User: How does a nanobody cover a surface where greasy, flexible methionines lie among histidines and a charged arginine? The target is a copper(I)-binding protein from Betaproteobacteria.

Target: MNFPGPKSILARYGLAALLAVGAASAVHAQVRVDRAWVRATVPNQSATGTFMRLTAQKDVVLTGAHSPAAGIAEVHLMSMDNGIMRMRAAERVPLKAGQTIELKSGGLHIMMMDLKKQIKTGDSVPLTLSFAAADGTLSRVEASATAGFAPPTR

Starting nanobody: QVQLVESGGGLVQAGGSLRLSCAASGFTVPIKMMWWYRQAPGKEREWVAAIDAGGGSTWYADSVKGRFTISRDNAKNTVYLQMNSLKPEDTAVYYCNVEVYFRGGGFVDYWGQGTQVTVSA

Folding the sequences together gives this model.
């Protein structure tokens, strides 16, 4: 896991077990992010798409995204309706426990706009994803997207 | 349905030239951007050149600046890549990619099947 080096006895067991049950569980990996990537850009390009697979550990709703690489990051949905392709903001995207959803070109994705600088192939682009649980708990998941033109194999 | 058809690849001696074409058809929304990418054996695919739909802006990877020229024929939805002063390092499969955009944002792209360029020493 991504915890700092001294996983103190408090975080693991025994005397702090009651805290480890509640708080630590609520913070860990409610949603797993796999194969995160961002479409690399030309110089001075103002926007690009970001893609990944999300697997929920429990029922949550994806409510937003942020990246320091962009002025604006938003979840968008492209769909085909009677031969007409439509875009809409996807302000709330539900994920059921055990469900994997794919963010991809021509579907659900994170649109990054007002890019701060060119995103070059091989760059690691930080992302923060925001979620809401059914009980109202808010959480964030940190991830890193690899810049390229297709989902990373590794 | 959307189709991207690349042509113009082949075998050429170092220092030679080739012109690639990519004809785009079947789009029901405006094309925003057209790209050339390439992939050499054992390497990751990389961008080479791009042109916007308005035709006023072009971009080049550093490795091809001054040697390659991207252009388009607006009436035909066709993009070209003129490759001059070719080097063995330019050997790759070259791919056309087309991005379409909607007002308010959105990302959709399409890939062609690729055309082989081989530059012999």

Expert: It has to bury nonpolar surface without leaving polar groups unpartnered. All structures and binding effects here are computed, not measured. Numbering runs sequentially along each chain, with no antibody scheme. Each round is compared with the baseline, the best design so far.

User: The first round puts methionine in place of the binder's Phe107. This CDR3 residue touches target Arg39, Gly49, Phe51 and Ser105, and its backbone hydrogen-bonds to target Gly106 and His109. How does predicted affinity change?

Expert: It falls sharply, and no reliable binding arrangement emerges. A flexible chain probably cannot fill the space as a flat ring does.

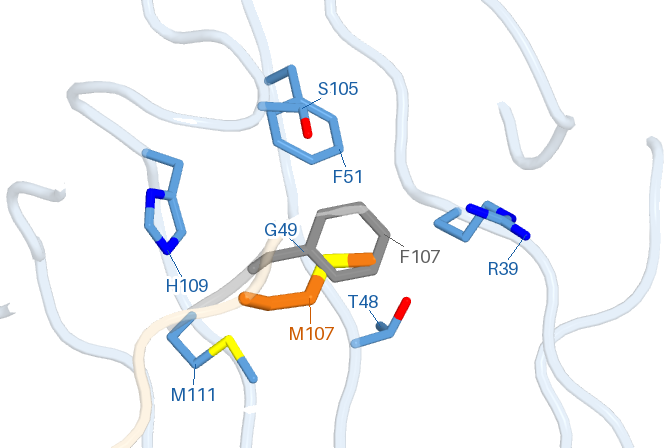
Methionine in place of Phe107 near target Arg39, Phe51 and His109, with the old side chain gray, the new one orange and target residues blue. Each close-up shows one of several predicted models, with close polar atoms joined by dashes; the text goes by what most predictions agree on, which may be fewer bonds.

User: Next come asparagine in place of binder Gly106 and glutamate in place of Asp109, both in CDR3. The glycine grazes target His76, Met78, Met87, His109 and Met111; the aspartate salt-bridges to target Arg39 and hydrogen-bonds to Ser105. Does this variant hold on as well?

Expert: No, it is predicted to hold on far less well, with no dependable pose. Crowding or a longer acid could be responsible, but the edits cannot be separated.

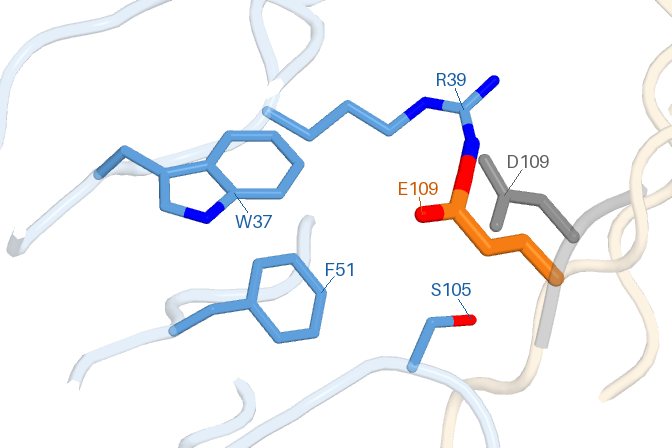
Glutamate in place of Asp109, with target Arg39 and Ser105.

User: What's the verdict on isoleucine in place of CDR3's Glu99, which salt-bridges to target Arg39, together with serine in place of binder Gly106, beside the target's histidines and methionines?

Expert: Unfavourable, with much weaker predicted binding and an uncertain pose. One edit removes a polar group and the other adds bulk; either might contribute.

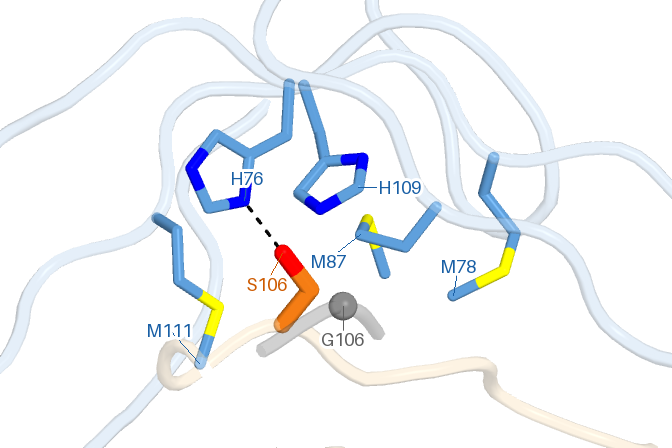
Serine in place of Gly106, with target His76, Met78, Met87, His109 and Met111.

User: Binder Met33 in CDR1 rests against target Val42, and Phe102 in CDR3 against target Met78 and Met85. Describe the effect of phenylalanine in place of Met33 plus isoleucine in place of Phe102.

Expert: Predicted affinity falls, and the model cannot place the binder confidently. Both positions stay hydrophobic, so shape may be the trouble, though at which one is unclear.

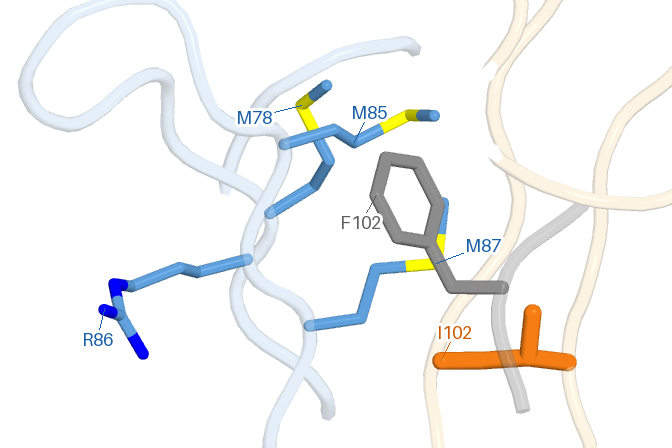
Isoleucine in place of Phe102, with target Met78, Met85 and Met87.

User: Now take valine in place of that same Phe102, and serine in place of its neighbour Arg103, which brushes target Met87. Does the binder still hold on as well?

Expert: Yes, and even better by prediction, so both edits enter the baseline. Val102 lies against target Met85 and Met87, Ser103 still skims Met87, and binder Tyr110 gains contact with Met85. Smaller residues may let the loop settle among the methionines, but neither edit can take sole credit.

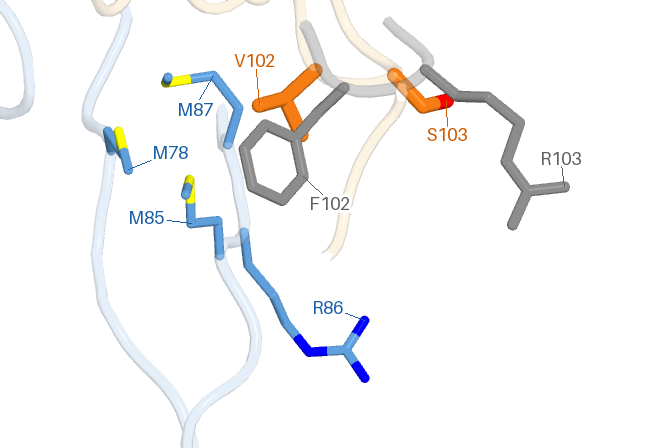
Valine in place of Phe102 and serine in place of Arg103, with target Met78, Met85 and Met87.

User: What about serine in place of binder Gly106 on its own? The glycine now lightly touches target His76, Met87, His109 and Met111.

Expert: Strongly unfavourable in the prediction, with no trustworthy pose. Even a small side chain may lack room, or the loop may need backbone angles that only glycine adopts easily.

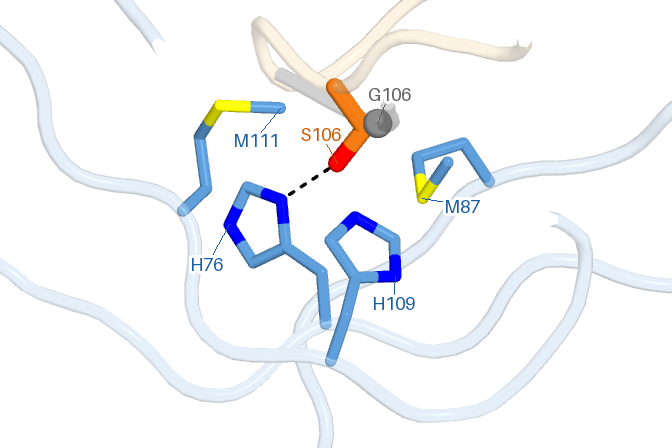
Serine in place of Gly106, with target His76, Met87, His109 and Met111.

User: Binder Asp109 still pairs with target Arg39 and hydrogen-bonds to Ser105. What does asparagine in place of Asp109 do to affinity?

Expert: Predicted affinity drops steeply, and the pose becomes uncertain. Asparagine has nearly the same shape but no charge, which suggests the salt bridge matters. The earlier glutamate kept the charge, so length may matter too, although that edit came with another.

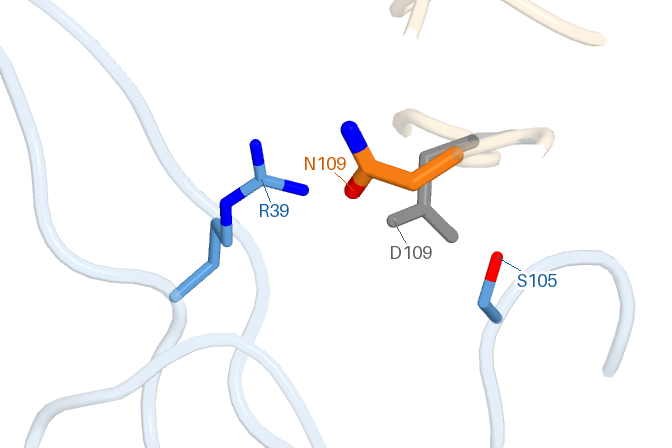
Asparagine in place of Asp109, laid onto the baseline pose beside target Arg39 and Ser105.

User: Binder Glu99 also lies against target Arg39 and forms a salt bridge. With glutamine in place of Glu99, does the variant hold on as well?

Expert: Yes, and it is modelled to hold on better, so it becomes the baseline. Gln99 hydrogen-bonds to target Gln45 instead. Binder Phe27 and Val100 now touch target Met85 and Met87 respectively, and Thr28 bonds to Met85's backbone. Binder Tyr101 loses its hydrogen bonds to target Gln45 and Ala47, and Phe107 its backbone bond to target Gly106. With Asp109 already serving the arginine, a second acid may be dispensable, and a neutral amide may let the loops reseat.

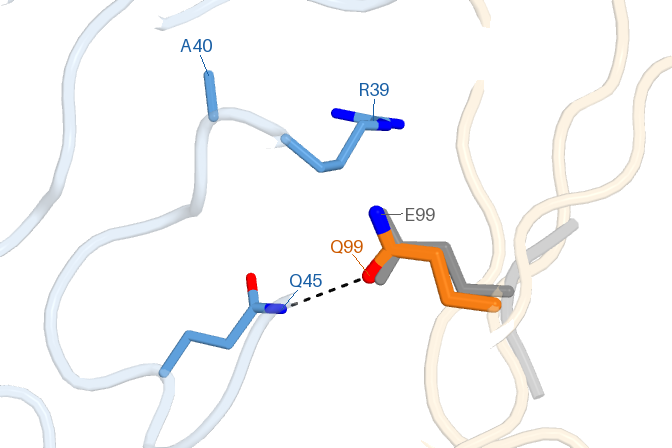
Glutamine in place of Glu99, with target Arg39, Ala40 and Gln45.

User: The backbone of binder Gly106 now hydrogen-bonds to target His76. What's the verdict on leucine in place of Gly106?

Expert: Unfavourable: computed binding is far weaker, with no credible pose. The surrounding methionines might seem to invite leucine, but space or backbone shape probably counts for more.

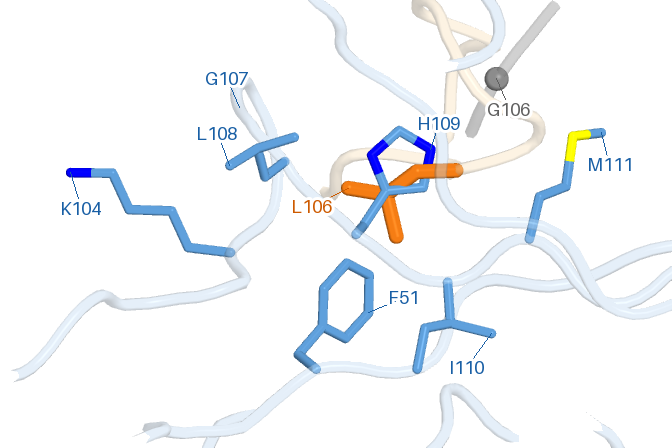
Leucine in place of Gly106, laid onto the baseline pose near target Phe51, His109 and Met111.

User: Phe27 in CDR1 leans on target Met85. Describe the change with tyrosine in place of Phe27.

Expert: Predicted affinity falls. Tyr27 makes no lasting target contact. Binder Val29 reaches Met85 instead, while Val100 and Val108 lose target Met87. The added hydroxyl may suit this nonpolar patch poorly and shift the loops.

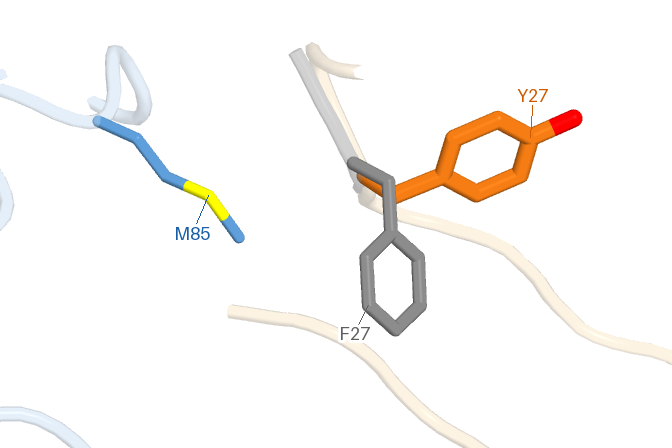
Tyrosine in place of Phe27, with target Met85.

User: In this baseline, where binder Gly106 bonds to target His76, does serine in place of Gly106 hold on as well?

Expert: No, the predicted hold is far weaker, again without a convincing pose. The rearranged interface appears no more tolerant of a side chain here.

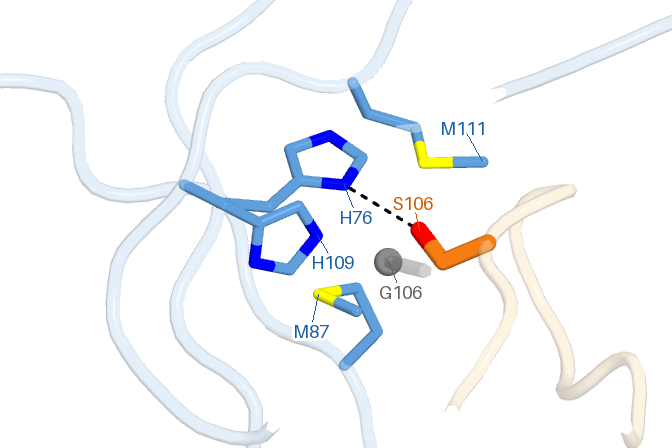
Serine in place of Gly106, with target His76, Met87, His109 and Met111.

User: Binder Phe107 now nestles against target Arg39, Thr48, Gly49 and Phe51, its backbone bonded to His109. What's the verdict on tyrosine in place of Phe107?

Expert: Unfavourable, with a large loss in predicted binding. Tyr107 keeps only the Thr48 contact. Binder Gly105 loses its backbone bond to target His76, and Asp109 its close packing with Arg39. The pocket probably has no room or partner for a hydroxyl.

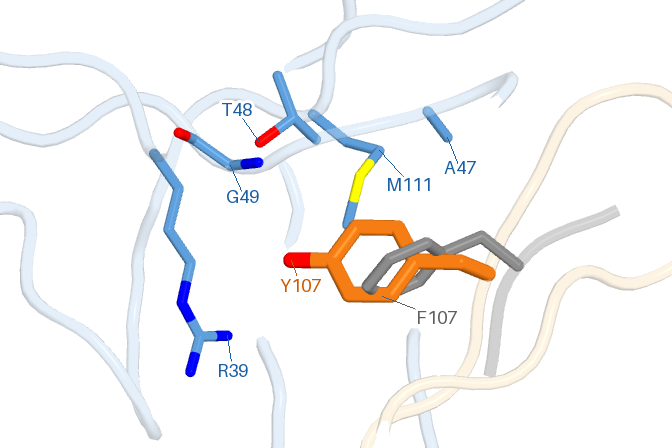
Tyrosine in place of Phe107, with the old binder laid onto the new pose near target Arg39, Thr48 and Gly49.

User: Asn97 in CDR3 hydrogen-bonds to target Arg39, and binder Gly106 to His76. How does affinity respond to glutamine in place of Asn97 with leucine in place of Gly106?

Expert: It falls steeply in the prediction, leaving the pose unresolved. The leucine alone already does that, so this says little about glutamine.

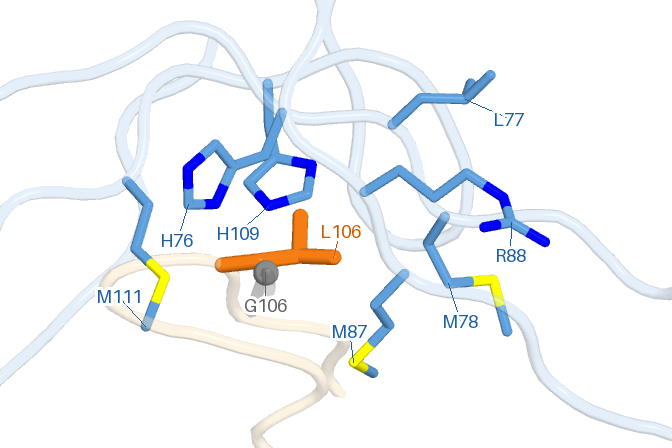
Leucine in place of Gly106, laid onto the baseline pose among target His76, Met78, Met87 and His109.

User: With isoleucine in place of binder Phe107, in the pocket by target Arg39, Gly49 and Phe51, does the variant hold on as well?

Expert: No, it is expected to hold on far less well, and no pose is reliable. Taken with methionine and tyrosine, this suggests the pocket wants a flat, wholly nonpolar ring.

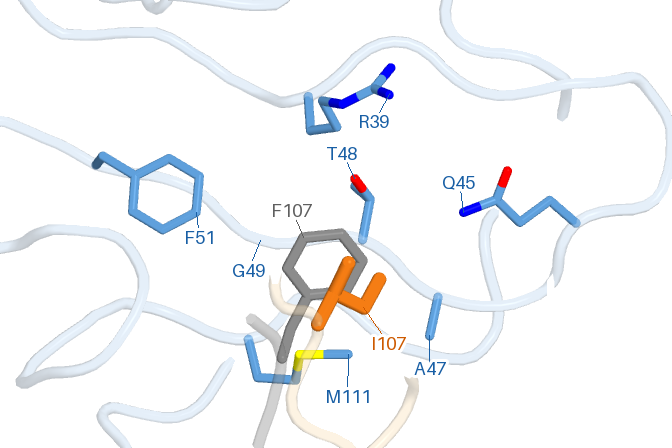
Isoleucine in place of Phe107, with target Arg39, Thr48, Gly49 and Phe51.

User: Val108 in CDR3 touches target Met87 and Ser105. What's the verdict on alanine in place of Val108?

Expert: Favourable: predicted binding improves, and the edit is kept. Ala108 only grazes target Met78, Ser105 and Gly106, while binder Val29 gains contact with Met85. Less bulk may ease the fit, though the contacts don't fully explain the gain.

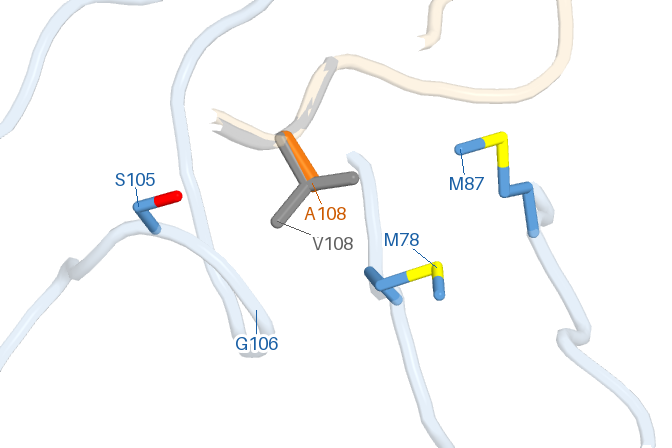
Alanine in place of Val108, with target Met78, Met87, Ser105 and Gly106.

User: Which design comes out best overall?

Expert: The one carrying Gln99, Val102, Ser103 and Ala108. It is predicted to bind far better than the start, with a confidently modelled interface.

Final nanobody: QVQLVESGGGLVQAGGSLRLSCAASGFTVPIKMMWWYRQAPGKEREWVAAIDAGGGSTWYADSVKGRFTISRDNAKNTVYLQMNSLKPEDTAVYYCNVQVYVSGGGFADYWGQGTQVTVSA

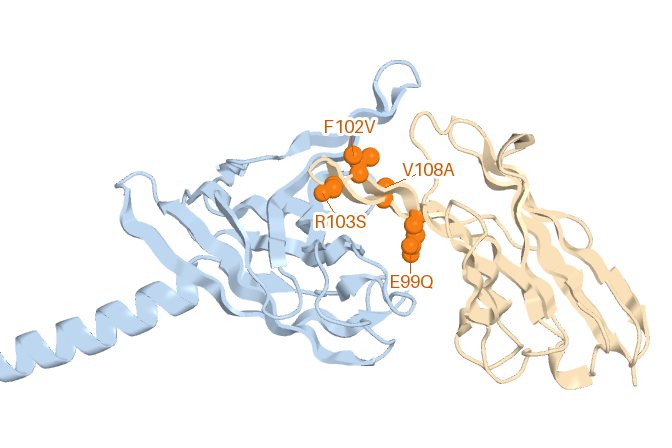
The whole final complex, with the target pale blue, the binder pale orange and side chains that differ from the start as orange spheres.

User: So what does this target want from a binder?

Expert: The predictions favour phenylalanine at binder position 107, against target Arg39, Gly49 and Phe51; glycine at 106, beside target His76; and aspartate at 109, paired with Arg39. Binder Tyr37 and Asn97 also hydrogen-bond to that arginine, while position 99 does better with a neutral amide reaching target Gln45.

Target Met85 and Met87 take nonpolar cover from binder Phe27, Val29, Val100, Val102 and Tyr110. Small residues are favoured at 108 and, as a pair, at 102 and 103. Binder Met33, Trp35 and Trp59 cover target Val42, and Tyr37, Arg45 and Trp111 meet target Phe149, though none of these is tested alone.

The predictions argue against adding a side chain at binder position 106, removing the charge at 109, putting an aliphatic chain at 107, or adding a hydroxyl to the rings at 27 and 107.